# A nanobody on the helical face of an HPt domain

The surface this nanobody covers is made of helices and a short loop, with hydrocarbon side chains lying beside polar and acidic ones. It belongs to an HPt domain-containing protein from Spongiibacteraceae.

Target sequence: MSERELNEKPSVDAQLATLQAEYIANLYERVLPVLSLWQDYIASDYSPELLRDVYRKVHAIAGTSSILNVKPIDRLSNQVQIKIQTVLQAADIETTLIAEIGLTLNEILDVAKSGDINAPPINLNT

Starting nanobody: QVQLVESGGGLVRTGGSLRLSCAASGSSLSTYNTKWYRQAPGLQREWIATITISDKLFYASSVEGRFTGSRENEETVYLYLNNLEPEDTAVYYCEVVTFFAIRSYWGQGTQVTVSS

Structure prediction before any mutation:
Amino acid sequence: MSERELNEKPSVDAQLATLQAEYIANLYERVLPVLSLWQDYIASDYSPELLRDVYRKVHAIAGTSSILNVKPIDRLSNQVQIKIQTVLQAADIETTLIAEIGLTLNEILDVAKSGDINAPPINLNT
Amino acid sequence: QVQLVESGGGLVRTGGSLRLSCAASGSSLSTYNTKWYRQAPGLQREWIATITISDKLFYASSVEGRFTGSRENEETVYLYLNNLEPEDTAVYYCEVVTFFAIRSYWGQGTQVTVSS
Repeated sequence: MSERELNEKPSVDAQLATLQAEYIANLYERVLPVLSLWQDYIASDYSPELLRDVYRKVHAIAGTSSILNVKPIDRLSNQVQIKIQTVLQAADIETTLIAEIGLTLNEILDVAKSGDINAPPINLNT
Repeated sequence: QVQLVESGGGLVRTGGSLRLSCAASGSSLSTYNTKWYRQAPGLQREWIATITISDKLFYASSVEGRFTGSRENEETVYLYLNNLEPEDTAVYYCEVVTFFAIRSYWGQGTQVTVSS
């Protein structure tokens, strides 16, 4: 075992990979509250206040997933954000769009539960 | 399929109370959100209350504080209507809705008439 090996600390790349892995490992628990709020939104007959709460939580997931390069969650959460903004701006509730959001949130939950997530190494180059 | 029957409507004076019932025939309601609606003559159907799978309660602002939902058992949900006003005159409906709102079932309605 070389002296270099005995004295090395984790590289920046290894530290980022650890943060990414920790985020993925806890992602299911981060997503569960979003699904709970979504159910309350449906139950309240589409309270805009509750939908804004869902939006804020999805926005946080999208931001962290973008930074940590968790690609399927980044993509799906951004799709949800766009659709929620459409619902908030509409005069009437479109049940098809509501169902699409619910199904996409459930897909996020299924991906988070699987643990087999496409998350390439984080690129630090500018 | 879920078969739903509303009951408990009738004629009541202003300030009176009624208990509406939403009953499933041969099915459990414990896996559905149960929602209450009303429709007054010439108006659109209005959501008024929900009791969730976990017995969480939501109310429209128009009825909050006067109406109370509860689950009696796996086949029956109640809506208690208190301090009734003539503006509460409507046909009251229940709807049961699955977890992701993919499938729903409706009852036929029960008439509530509030006289001055």

All structures and outcomes here come from a computer model, and none is measured. Residues are numbered sequentially along each chain, without an antibody numbering scheme. Every mutation is in the nanobody, and each mutant is compared with the baseline, the best design up to that point.

## CDR2 and CDR3 along the helix

Phe99 in CDR3 rests on target Gln39 and hydrogen-bonds to it through its backbone. What does leucine in place of Phe99 do?

Prediction: The mutant scores about level with the baseline, which stays. Leucine still lies against Gln39, though the hydrogen bond is absent, so the ring seems dispensable here.

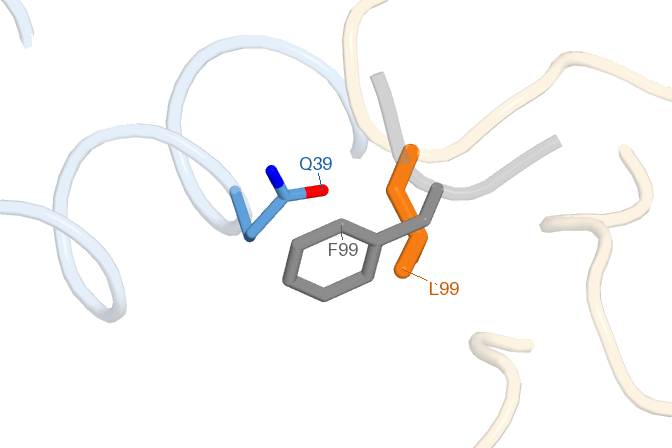
Leucine replacing Phe99 beside target Gln39, with the old side chain gray, the new one orange and the target blue. Dashes in these pictures mark polar contacts in a single prediction; the text goes by what most predictions agree on, which may be fewer bonds.

Lys56 in CDR2 lies against target Asp40 and forms a salt bridge with it. How does leucine in place of Lys56 fare?

Prediction: It is strongly disfavored by the calculation, which cannot place the nanobody reliably. Leucine offers the carboxylate no positive charge, a likely cause.

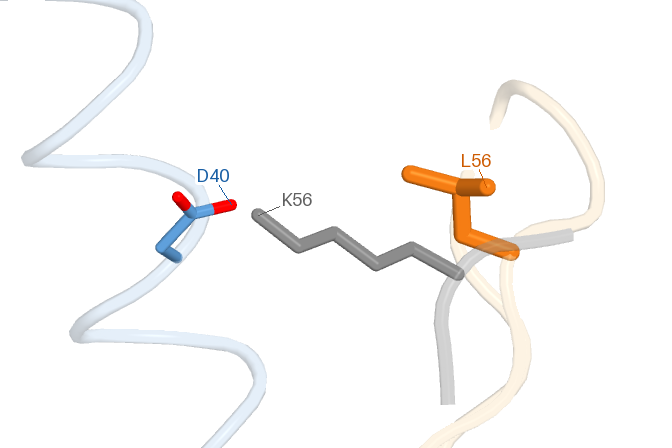
Leucine replacing Lys56 near target Asp40.

Thr50 in CDR2 contacts target Ala43 and hydrogen-bonds to its backbone, while Phe100 in CDR3 covers target Leu35 and Asn106. What follows from isoleucine in place of Thr50 and histidine in place of Phe100?

Prediction: The modelled interaction gets much weaker, and its geometry becomes uncertain. Losing the hydroxyl or making the ring polar could each be responsible.

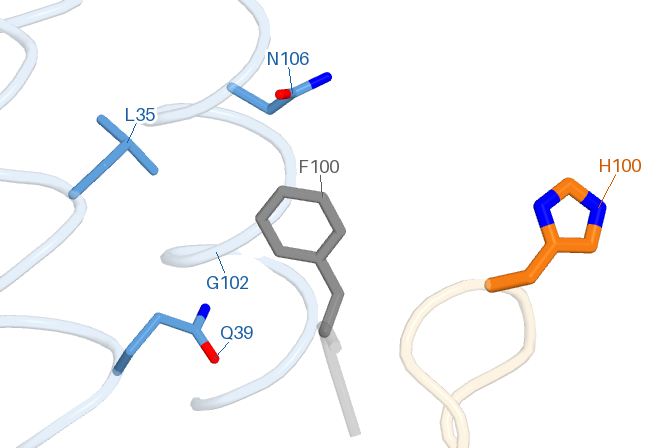
Histidine replacing Phe100, overlaid on the baseline pose near target Leu35, Gly102 and Asn106.

What about valine in place of Thr50, at target Ala43, with serine in place of Phe99, at target Gln39?

Prediction: This pair scores far below the baseline, without a dependable binding mode. Valine mimics threonine's shape but lacks its hydroxyl, and serine offers little packing surface. Their effects cannot be separated.

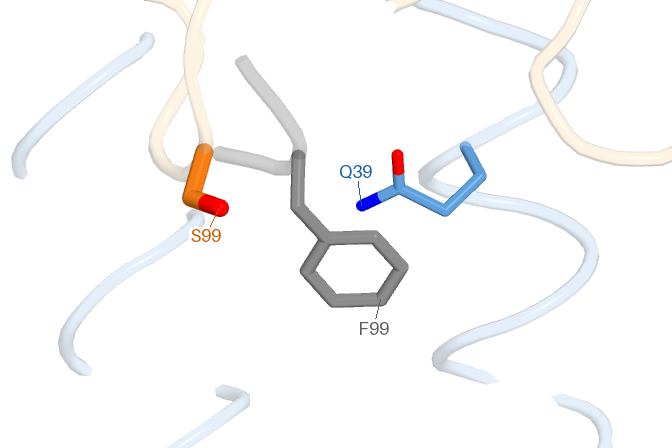
Serine replacing Phe99, overlaid on the baseline pose beside target Gln39.

Thr50 hydrogen-bonds to the backbone of target Ala43. How does aspartate in place of Thr50 compare?

Prediction: The calculation strongly disfavors it and settles on no clear arrangement. Aspartate normally cannot donate a hydrogen bond, and its charge near target Asp45 may add a penalty.

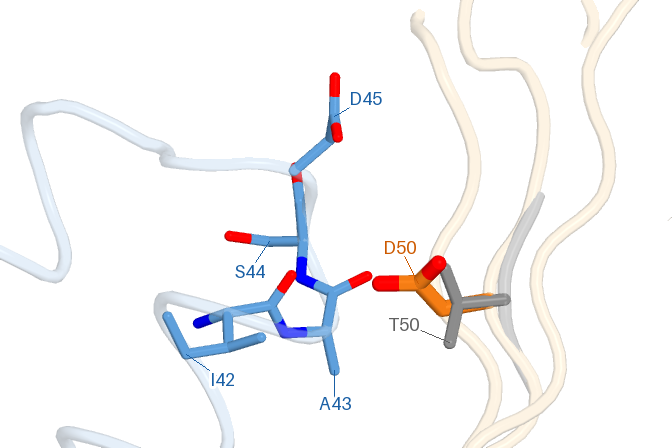
Aspartate replacing Thr50, overlaid on the baseline pose near target Ala43, Ser44 and Asp45.

## The surface around target Gln39 and Ile42

Asn33 in CDR1 only grazes target Gln39, on which Phe99 rests. What happens with leucine in place of both Asn33 and Phe99?

Prediction: The modelled interaction gets stronger, and this mutant becomes the baseline. Leu33 reaches target Ile42, while Leu99 stays against Gln39. Since Leu99 alone made little difference, the new hydrophobic contact at position 33 probably explains the gain.

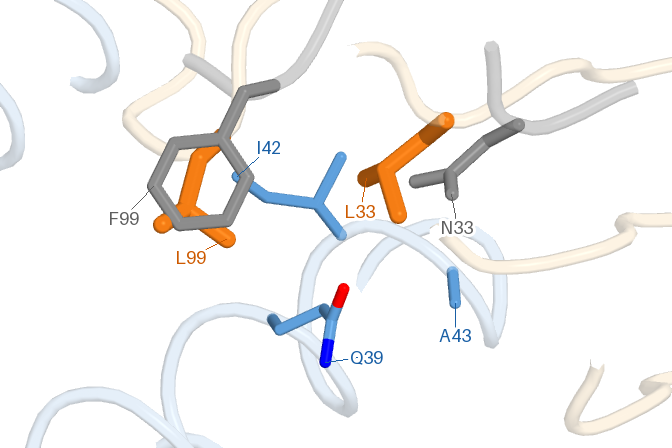
Leucines replacing Asn33 and Phe99 near target Gln39, Ile42 and Ala43.

Leu33 and CDR3's Ala101 both touch target Ile42. What is the effect of threonine in place of Leu33 and phenylalanine in place of Ala101?

Prediction: The mutant scores below the baseline. Thr33 makes no lasting contact, and Phe101 merely brushes target Ala99. Leaving Ile42 less covered is a plausible cost.

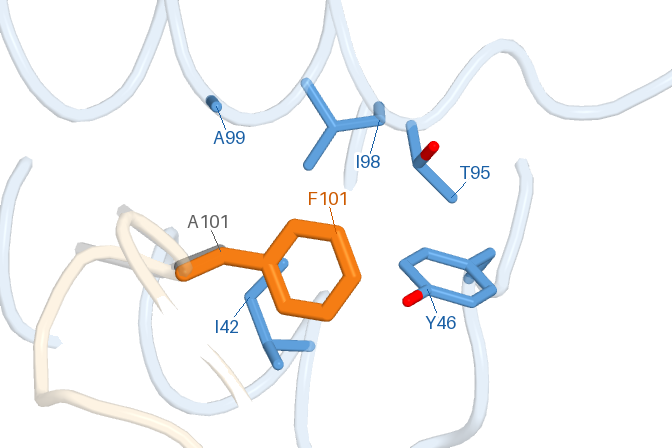
Phenylalanine replacing Ala101 near target Ile42, Ile98 and Ala99.

Lys35 in CDR1 hydrogen-bonds to the backbone of target Ile42 and pairs with target Asp45. Ile102 in CDR3 meets target Leu103. How do tyrosine in place of Lys35 and tryptophan in place of Ile102 fare?

Prediction: They are heavily disfavored, and the model finds no trustworthy complex. The salt bridge is no longer possible, and either ring may be too bulky.

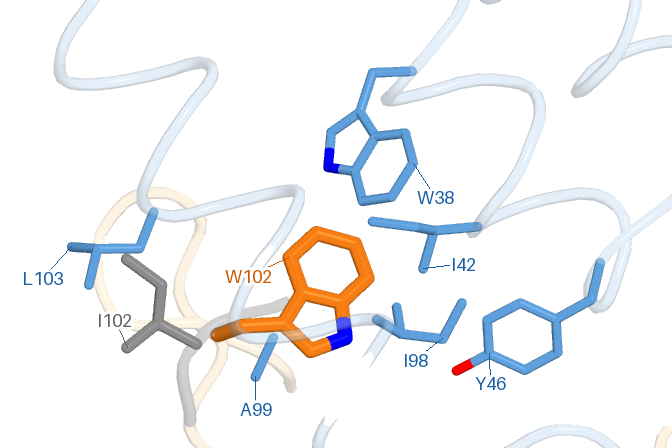
Tryptophan replacing Ile102, overlaid on the baseline pose near target Trp38, Ile42 and Leu103.

Leu99 leans on target Gln39. What does proline in place of Leu99 do?

Prediction: The modelled interaction gets far weaker, with no reliable placement. Proline restricts the backbone and lacks an amide hydrogen, so it may distort CDR3.

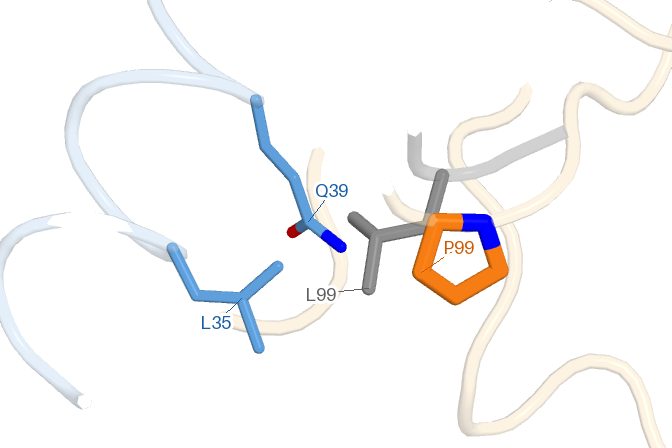
Proline replacing Leu99 near target Leu35 and Gln39.

In CDR2, Ile53 skims target Gln39 and Lys56 pairs with target Asp40. What comes of leucine in place of Ile53 and tyrosine in place of Lys56?

Prediction: The score falls far below the baseline's, and the docking is uncertain. Removing the lysine's charge is the likelier cause, given the earlier Leu56 result, though Leu53 is untested alone.

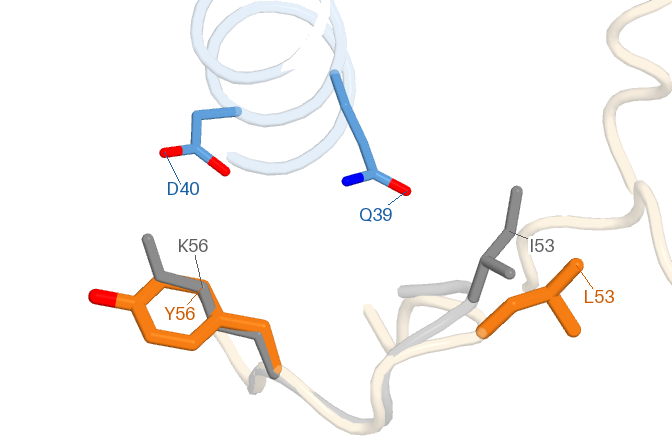
Tyrosine replacing Lys56 and leucine replacing Ile53, overlaid on the baseline pose near target Gln39 and Asp40.

Leu33 sits on target Ile42, and Lys35 links that residue's backbone with target Asp45. How do phenylalanine in place of Leu33 and isoleucine in place of Lys35 compare?

Prediction: The calculation strongly disfavors them and yields no convincing pose. Isoleucine can make neither of the lysine's polar bonds, although crowding by Phe33 could also contribute.

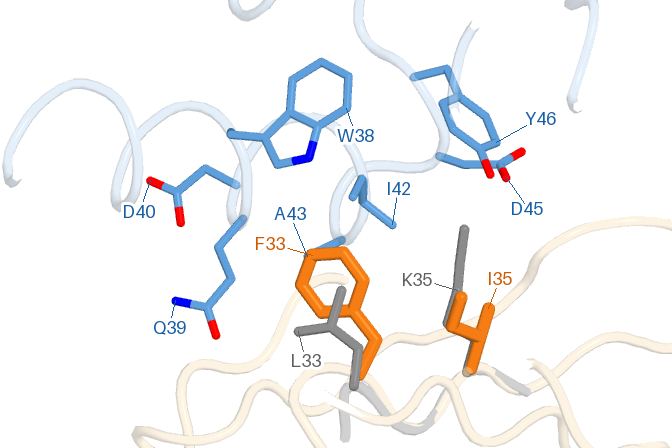
Phenylalanine replacing Leu33 and isoleucine replacing Lys35, overlaid on the baseline pose near target Ile42 and Asp45.

In CDR2, Ser54 has no consistent partner, and Phe58 spans target Asp40, Ala43 and Ser44. What happens with aspartate in place of Ser54 and tryptophan in place of Phe58?

Prediction: The modelled interaction gets much stronger, making this the baseline. Asp54 hydrogen-bonds to target Gln39, and Trp58 keeps the old contacts while extending to target Leu50. Backbone hydrogen bonds also appear from Ile53 to target Gln39 and from Leu99 to target Trp38. The whole nanobody may sit more snugly, but neither mutation can be credited alone.

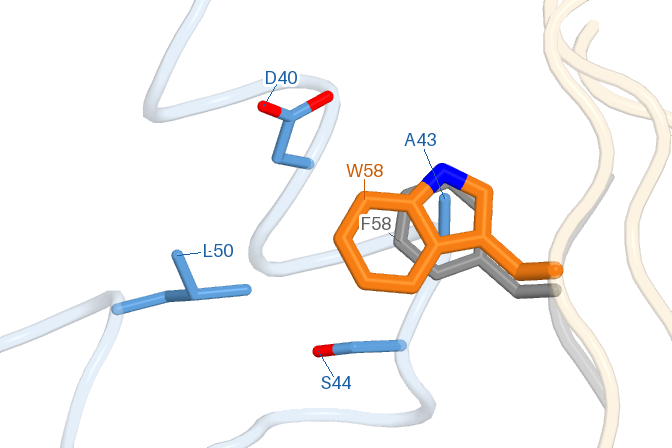
Tryptophan replacing Phe58 near target Asp40, Ala43, Ser44 and Leu50.

## CDR3 between the helices

Ile102 touches target Leu103. What does valine in place of Ile102 do?

Prediction: It is favored by the calculation and joins the baseline. Val102 lies against target Ile98 and Ala99, while Ala101 takes up the contact with target Leu103 and Phe100 gains a backbone-to-backbone hydrogen bond with it. The smaller side chain may let the loop settle closer.

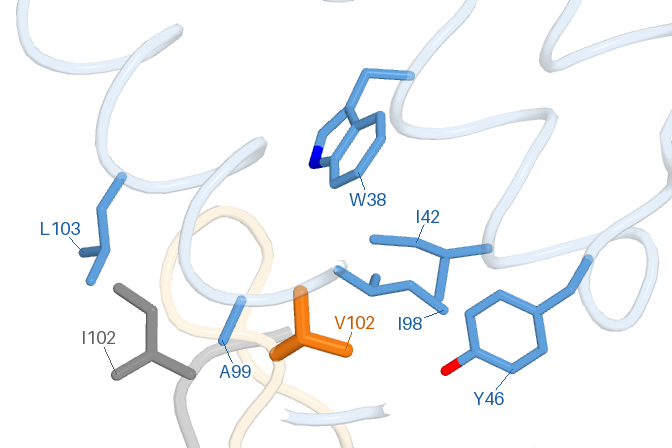
Valine replacing Ile102 near target Ile98, Ala99 and Leu103.

Phe100 covers target Leu35, Gly102 and Asn106, and its backbone bonds to target Leu103. How does leucine in place of Phe100 fare?

Prediction: The modelled interaction gets weaker. Leucine keeps Gly102 and Asn106 but loses Leu35 and the hydrogen bond, and Ala101 leaves Leu103. The broad ring appears to help seat the loop.

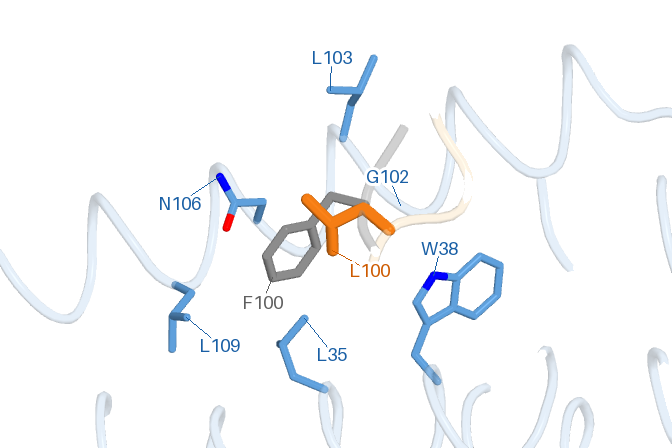
Leucine replacing Phe100 near target Leu35, Gly102, Leu103 and Asn106.

Leu99 contacts target Trp38 and Gln39, with a backbone hydrogen bond to Trp38. What about phenylalanine in place of Leu99?

Prediction: This mutant scores below the baseline. The ring keeps Gln39 and the hydrogen bond but trades packing against Trp38 for target Leu35. The two residues were about equal earlier, so the preference probably depends on the surrounding mutations.

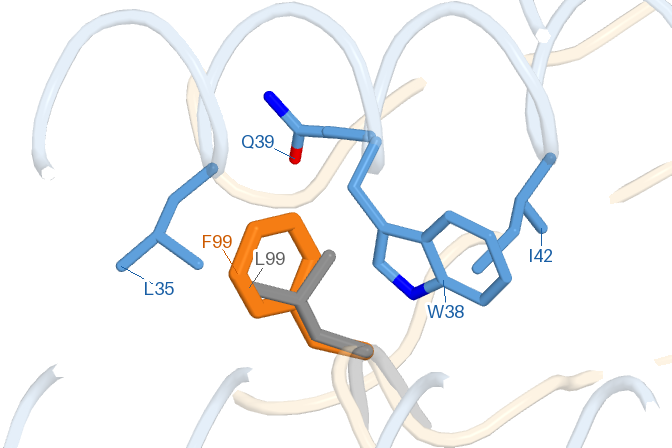
Phenylalanine replacing Leu99 near target Leu35, Trp38 and Gln39.

## Target Ala43 and its neighbors

Thr50 hydrogen-bonds to the backbone of target Ala43, and Val102 meets target Ile98 and Ala99. What follows from valine in place of Thr50 and methionine in place of Val102?

Prediction: The pair is strongly disfavored. Val50 touches Ala43 without the hydrogen bond, and Met102 additionally reaches target Ile42 and Tyr46. Framework Tyr37 loses its bond to target Asp45, framework Trp47 leaves target Ser44, and Phe100 loses its backbone bond. Either mutation may have shifted the nanobody.

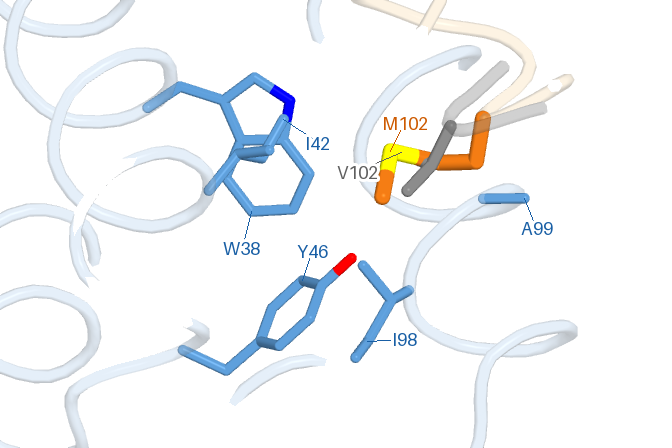
Methionine replacing Val102 near target Ile42, Tyr46, Ile98 and Ala99.

With Thr50 touching target Ala43 and bonded to its backbone, how does asparagine in place of Thr50 compare?

Prediction: It scores far below the baseline. Asparagine preserves both interactions, yet Tyr37 loses target Asp45, and Trp47 loses target Ser44 and Asp45. A hydrogen bond alone seems insufficient, and threonine's compact shape probably matters too.

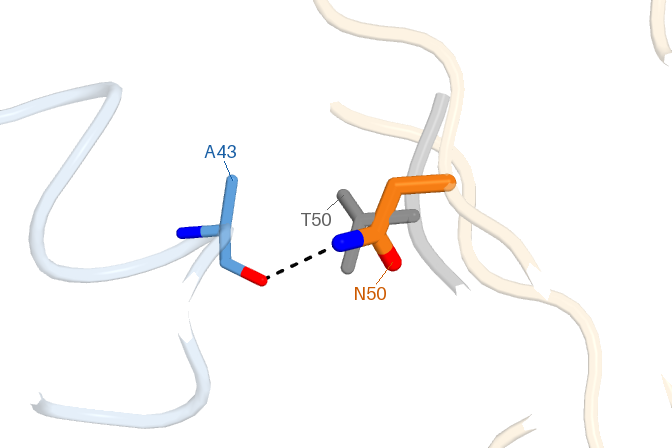
Asparagine replacing Thr50 beside target Ala43.

## What this surface asks of a binder

The best design carries Leu33, Asp54, Trp58, Leu99 and Val102. It scores far above the starting nanobody, with a confidently modelled interface.

Final nanobody: QVQLVESGGGLVRTGGSLRLSCAASGSSLSTYLTKWYRQAPGLQREWIATITIDDKLWYASSVEGRFTGSRENEETVYLYLNNLEPEDTAVYYCEVVTLFAVRSYWGQGTQVTVSS

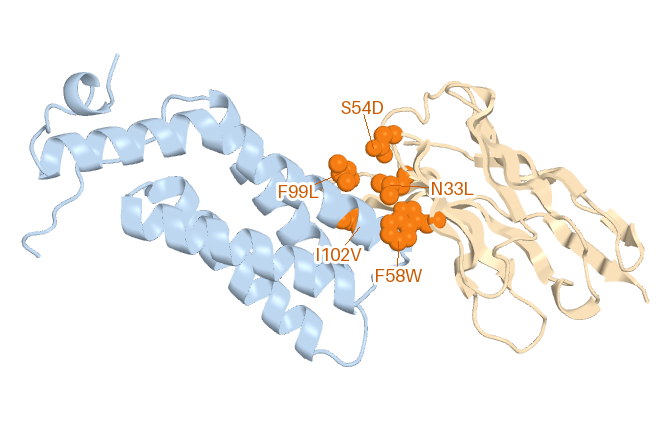
The final complex, with the target pale blue, the nanobody pale orange and side chains that differ from the start as orange spheres.

The predictions favor keeping the nanobody's polar anchors: Lys56 for target Asp40, Thr50 for the backbone of target Ala43, and Lys35 for target Asp45, though Lys35 is only ever changed alongside another residue. Framework Tyr37 and Trp47 support the same edge.

Around these, they favor fitted hydrophobic side chains: Leu33 on target Ile42, Leu99 against target Trp38 and Gln39, an aromatic Phe100 reaching target Leu35, and a small Val102 by target Ile98 and Ala99. Trp58, extending to target Leu50, and Asp54, bonding to target Gln39, are favored as a pair.

They argue against removing either lysine's charge, replacing Thr50 even with a similar residue, or putting proline at position 99. Added bulk at positions 101 and 102 also looks unpromising, though it appears only in double mutants.